Scientist: The target is a THAP-type domain-containing protein from Aculeata.

Its sequence is: MTRYCYVCHVEQSVQNSHFIFHRIPSNPDRRKKWLEVLKKEKFNGVVCSQHFKPEDYRKLCDKQLLKPEAIPSLNIQ

The starting minibinder is: SLKDKREVLRFMKGLPRTLRRLLASGKIPPDEASVERVVRRYIRREGKSPAARRVGLEALSVVREDVDSFLDFVDDFQ

In silico complex, binder last:
């Protein structure tokens, strides 16, 4: 199944491999915060890295991943 | 060192693959406790060098803090 960023509709594909795609969190408190900023009641898709600030990221083995407190904030609407 | 980097990369290629297989088959749920157990087992079985074990313990710390972001990292590692 091809996935697209919920916010900007960029395809999760080889052409867009420089973006990181994040699923909406399963943790209830984090999930609620994401749904609020995305203005959705339910959502089981992805949000790409363009919608997070650089400081929202941390590193593991030279790869980037979101910090626990990160919430989508850039170019949401 | 270059040898350490190669061992870490080999280790970190197998960990996401193992987790994706177990999650996709339904053998484990995507929760902190289950993912933590898999990561600990993987470190024990595949952490053959200090460099690989150190990265494995770092990954374990991330799982304990935020399993969701760790699973996103796992999905992106391909």
């Amino acid at each position: 199944m091809t996935r697209y960023c919920y916010v900007c509709h960029v395809e999760q594909s080889v052409q867009n491999s420089h973006f990181i795609f994040h699923r909406i969190p399963s943790n209830p408190d984090r999930r609620k915060k994401w749904l609020e900023v995305l203005k959705k009641e339910k959502f089981n898709g992805v949000v790409c890295s363009q919608h997070f600030k650089p400081e929202d990221y941390r590193k593991l083995c030279d790869k980037q991943l979101l910090k626990p407190e990160a919430i989508p904030s850039l170019n949401i609407q | 060192s270059l040898k350490d980097k190669r061992e870490v990369l080999r280790f970190m290629k197998g960990l996401p693959r193992t987790l994706r297989r177990l999650l996709a088959s339904g053998k484990i749920p995507p929760d902190e406790a289950s993912v933590e157990r898999v990561v600990r087992r993987y470190i024990r079985r595949e952490g053959k060098s200090p460099a690989a074990r150190r990265v494995g313990l770092e990954a374990l710390s991330v799982v304990r803090e935020d399993v969701d972001s760790f699973l996103d990292f796992v999905d992106d590692f391909q």

All structures and effects on binding here are a prediction model's presumably reasonable guesses, not measurements.

What does D72H, in the binder's fourth helix, do in the first trial?

Colleague: It scores below the starting design, which stays as the template, our running best. D72 forms a salt bridge with target R23 and a hydrogen bond to its backbone, whereas the histidine variant cannot be placed reliably. Losing the negative charge beside that arginine may be the cause.

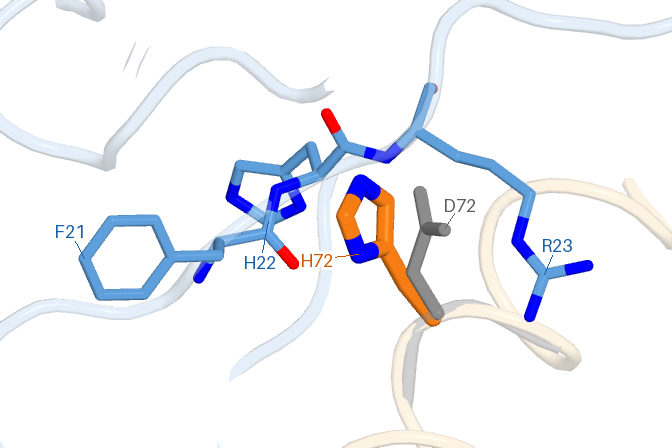
D72H laid onto the earlier pose near target F21, H22 and R23, with the old side chain gray, the new one orange and target residues blue. Here and below, any dashes link polar atoms that lie close in one sampled model; the text counts only contacts that most of the models share.

Scientist: What about L71E, in the same helix?

Colleague: Predicted binding is reduced. L71 has no consistent contact with the target, yet glutamate leaves the docking uncertain. The contacts don't explain this, though leucine may support the binder's own fold.

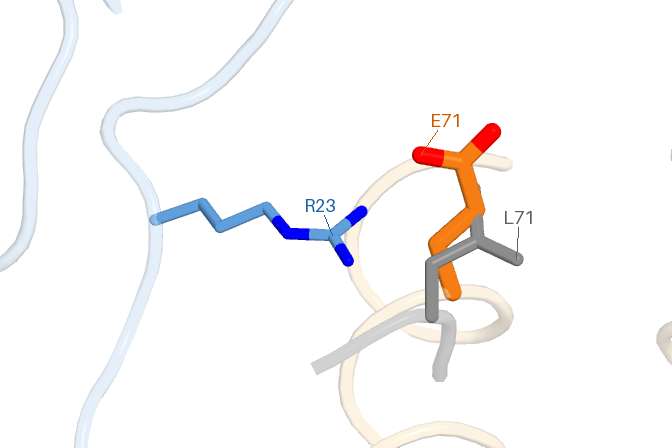
L71E with target R23.

Scientist: And D76N, further along that helix?

Colleague: The calculation strongly favors it, and it becomes the template. D76 only grazes target F19, while N76 rests against target I20 and hydrogen-bonds to the backbone of F21. An amide can donate a hydrogen bond, which a carboxylate cannot, so it may suit this backbone better. Elsewhere, binder D72 gains a hydrogen bond to target H22 and binder D66 packs against target R30, though binder S69 loses its bond to the target's L66 backbone.

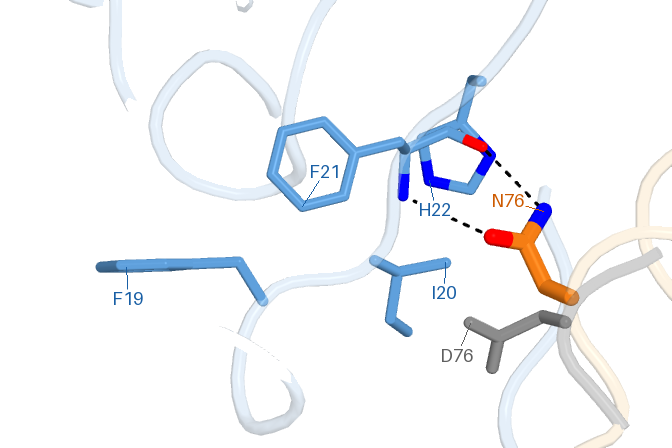
D76N with target F19, I20, F21 and H22.

Scientist: How does D66V fare, in the loop before the fourth helix?

Colleague: It scores far below the template. D66 lies against target R30 and P68 and forms a salt bridge with the arginine. Valine offers neither charge nor hydrogen bonding, and no dependable complex emerges.

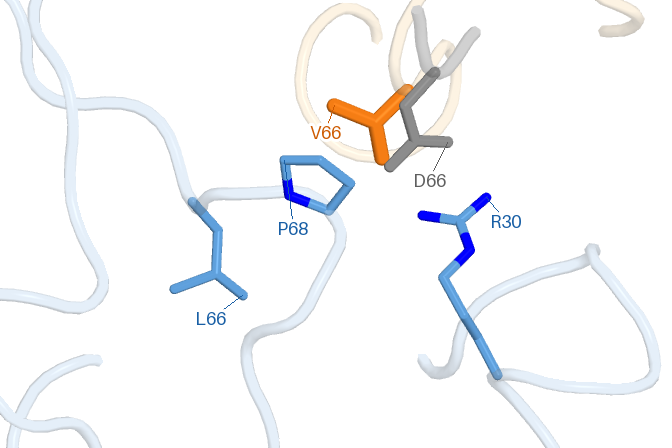
D66V with target R30, L66 and P68.

Scientist: And D66I at that position?

Colleague: This is also strongly disfavored, again without a trustworthy pose. Both replacements are hydrophobic and branch close to the backbone, which may fit poorly in a loop beside target R30.

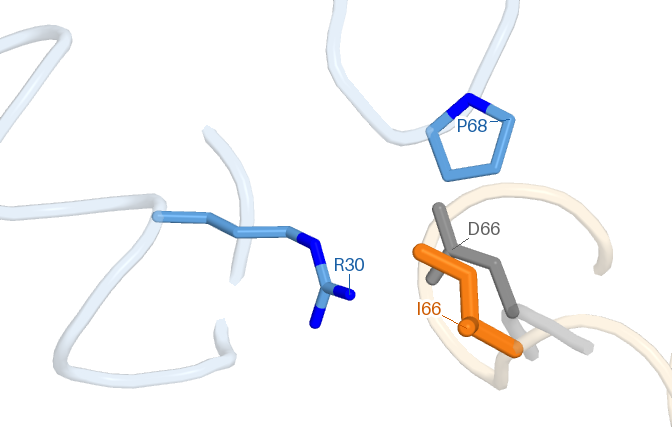
D66I with target R30 and P68.

Scientist: What happens with S69F and D72T together, in the fourth helix?

Colleague: They are expected to hurt a great deal. In the template, S69 hydrogen-bonds to target R58, and D72 to target H22 and the R23 backbone. With a bulky ring and a neutral threonine in their places, the binder finds no convincing position. Disrupted polar contacts are a plausible reason, but neither edit can be singled out.

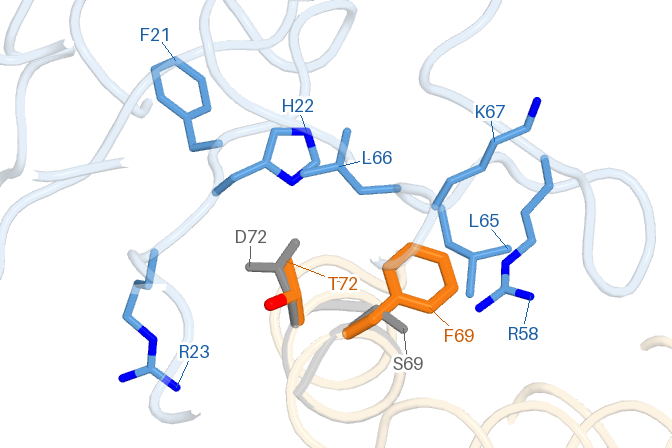
S69F and D72T laid onto the earlier pose, with target residues including H22, R23, R58 and L66.

Scientist: What does E65Q do in the third helix?

Colleague: It is disfavored by the calculation. Both side chains touch target P68, but glutamate's salt bridge with target R58 becomes a hydrogen bond from a neutral amide. Since the shapes are so similar, the charge probably matters.

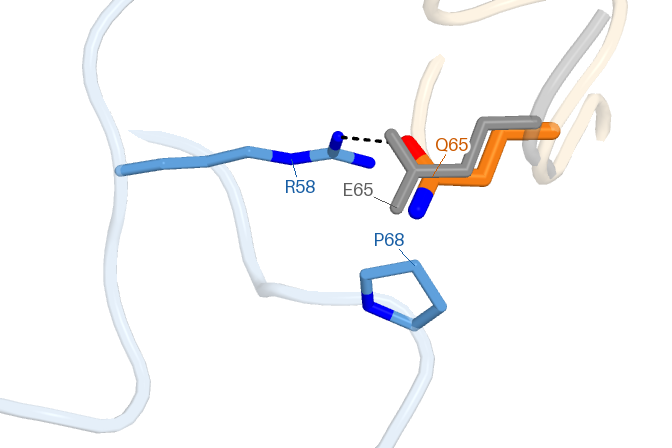
E65Q with target R58 and P68.

Scientist: How about V8E in the binder's first helix, with L60V in its third?

Colleague: Predicted binding is improved, and both edits are carried forward. V8 packs against target C61, which E8 only brushes, and binder position 60 makes no lasting target contact either way. Binder K5 gains a salt bridge with target D62, while binder A59 loses contact with target L60. These shifts don't reveal which edit is responsible.

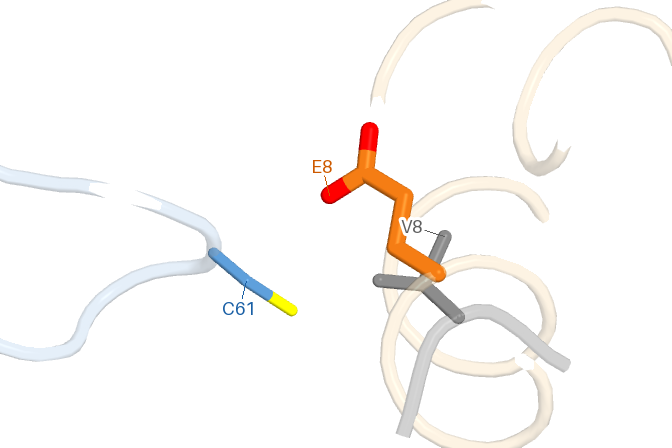
V8E with target C61.

Scientist: Back in the loop, what comes of D66S?

Colleague: It scores above the template and replaces it. Serine keeps the contact with target P68 but gives up the salt bridge to R30. Binder S69 regains its bond to the target's L66 backbone, and binder V62 now meets target L65. Against that, binder D72 and D75 lose their links to target R23, and binder E65 comes near the like-charged target E69. A small polar residue may let this region settle better against the target's strand.

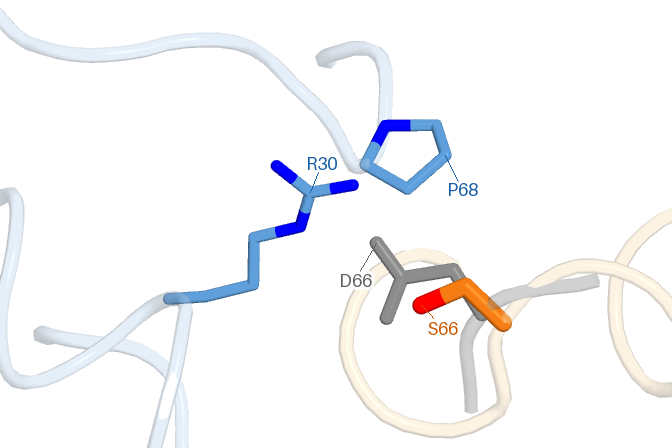
D66S with target R30 and P68.

Scientist: And D72M, in the fourth helix?

Colleague: Predicted binding is sharply reduced. Aspartate touches target H22 and hydrogen-bonds to it, while methionine instead reaches target P25 and W34. Binder S69 gains a hydrogen bond to target R30, and binder D75 recovers its salt bridge with target R23. Apparently these don't make up for losing a short polar partner for H22.

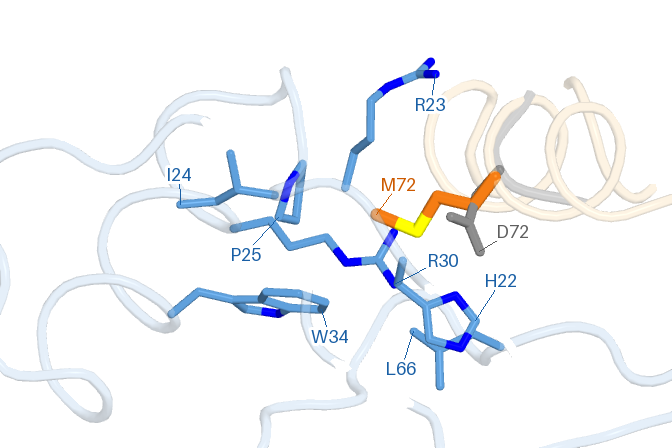
D72M with target residues including H22, R23, P25 and W34.

Scientist: What about D31T, in another binder loop?

Colleague: It scores about level, so the template stays. Neither residue engages the target consistently.

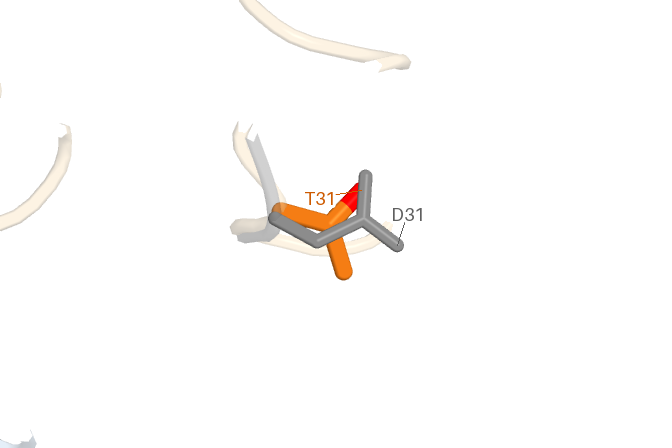
D31T, with no target residue near enough to draw.

Scientist: How do V55I and E58I do together, in the third helix?

Colleague: The pair is expected to hurt. V55 sits against target C61, which I55 hardly reaches, while I58 keeps glutamate's contact with target L60 and adds C61. Binder M12 loses target C61, and binder E65 parts from target P68 and E69. Target R23 gains a salt bridge with binder D75, but also meets the like-charged binder R20. The isoleucines may shift how the binder sits, though their effects can't be separated.

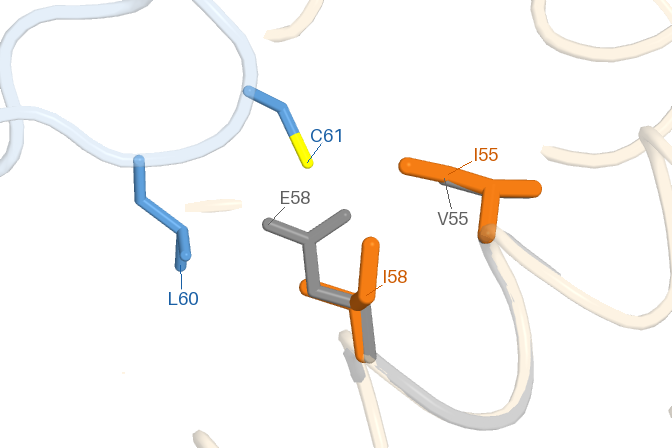
V55I and E58I with target L60 and C61, the old binder laid onto the new pose.

Scientist: What does P16V do in the first helix?

Colleague: It is favored by the calculation and joins the template. Neither residue holds a contact with the target, but nearby binder M12 now also packs against target L60. Proline lacks the backbone hydrogen that a helix uses for bonding, so replacing it may steady the helix and help position M12.

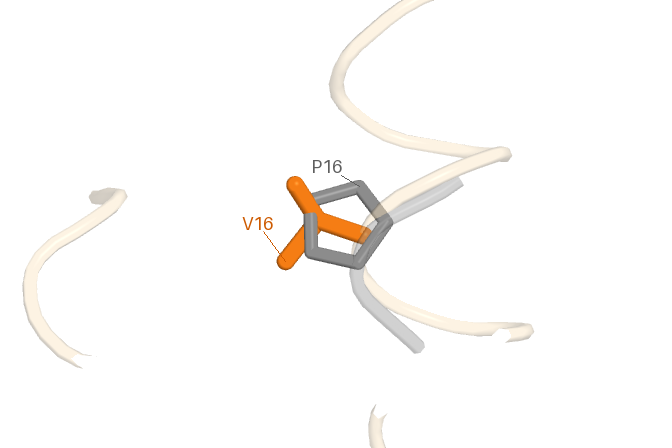
P16V, with no target residue close enough to show.

Scientist: And K5N, earlier in that helix?

Colleague: Predicted binding is essentially unchanged, and the edit is not kept. Lysine's salt bridge with target D62 disappears, and asparagine finds no regular partner, which suggests that this bridge contributes little.

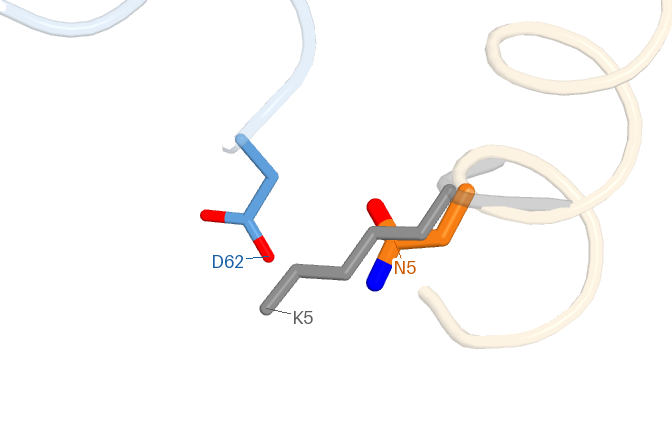
K5N with target D62.

Scientist: What about D4A, right beside it?

Colleague: The calculation has no real preference, so D4 stays. Neither aspartate nor alanine makes a persistent target contact here.

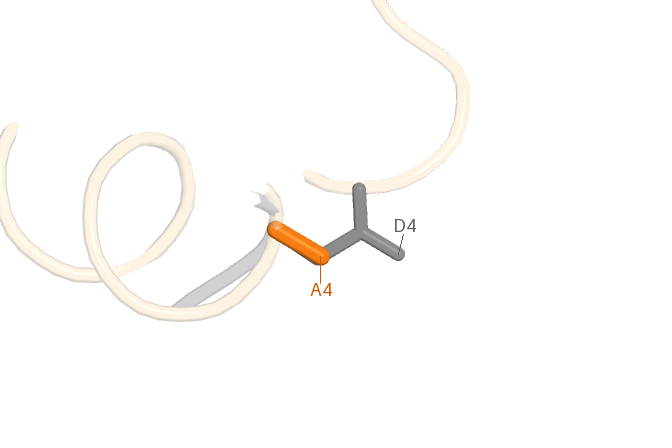
D4A, with no target residue within drawing range.

Scientist: How does S66I fare, in the loop before the fourth helix?

Colleague: It falls far below the template. Serine touches target P68, and isoleucine touches both P68 and R30, while binder F73 loses target Q64. As with the earlier valine and isoleucine, a branched hydrophobic side chain seems ill suited here, even when it adds packing.

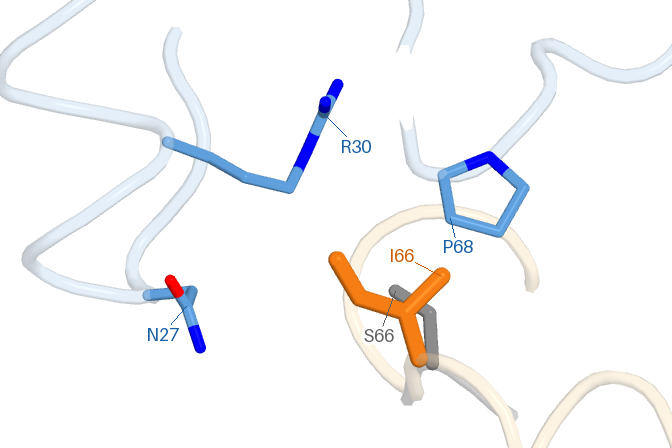
S66I with target N27, R30 and P68.

Scientist: And S34A with Y42H, in the second helix?

Colleague: Together they are expected neither to help nor to hurt, and the template is retained. Neither position has a stable target contact before or after.

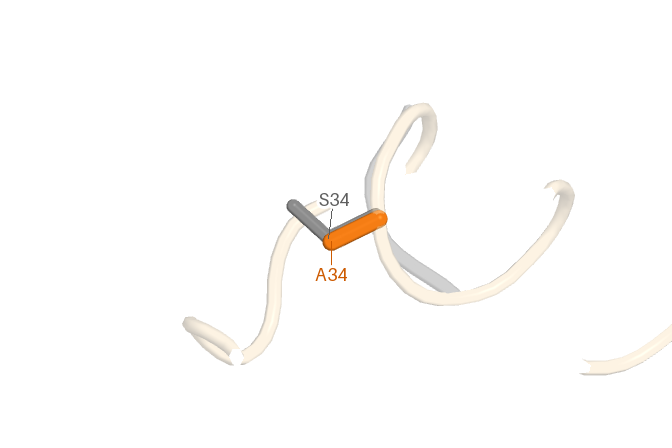
S34A, with no target residue near enough to appear.

Scientist: Which design comes out best overall?

Colleague: The one carrying V8E, P16V, L60V, D66S and N76 from the D76N edit. It scores far above the start, and its interface is predicted with confidence.

Its sequence is: SLKDKREELRFMKGLVRTLRRLLASGKIPPDEASVERVVRRYIRREGKSPAARRVGLEAVSVVRESVDSFLDFVDNFQ

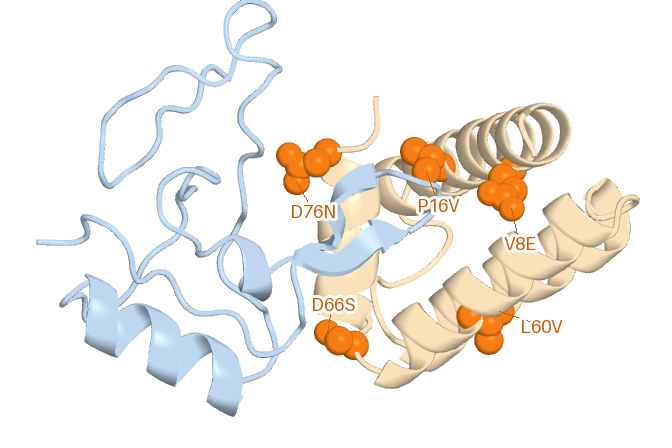
The whole final complex, with the target pale blue, the binder pale orange and side chains that differ from the start as orange spheres.

Scientist: So what does this target want from a binder?

Colleague: The predictions favor short polar side chains along the target loop running from I20 to N27. An asparagine at binder position 76, bonding to the target's F21 backbone, gives the largest step up. Aspartate at binder position 72, paired with target H22, is preferred to histidine or methionine. Binder D68 bonds to the backbone of target S26 and N27, though no trial varies it.

Near target R58 and P68, they favor a negative charge at binder position 65 and a small polar residue at 66, with serine ahead of aspartate. Binder S69 adds a bond to the target's L66 backbone.

The modelled packing centers on target L60, C61, K63 and L65, covered by binder M12, V55, E58, V62, F70, F73 and F77, none of which is edited alone. Away from direct contact, the predictions prefer valine to proline at binder position 16, and leucine to glutamate at 71.

They argue against valine or isoleucine at binder position 66, and against the pairs S69F with D72T and V55I with E58I. Salt bridges need judging individually: the one to target R58 appears worth keeping, while those to target D62 and R30 appear dispensable.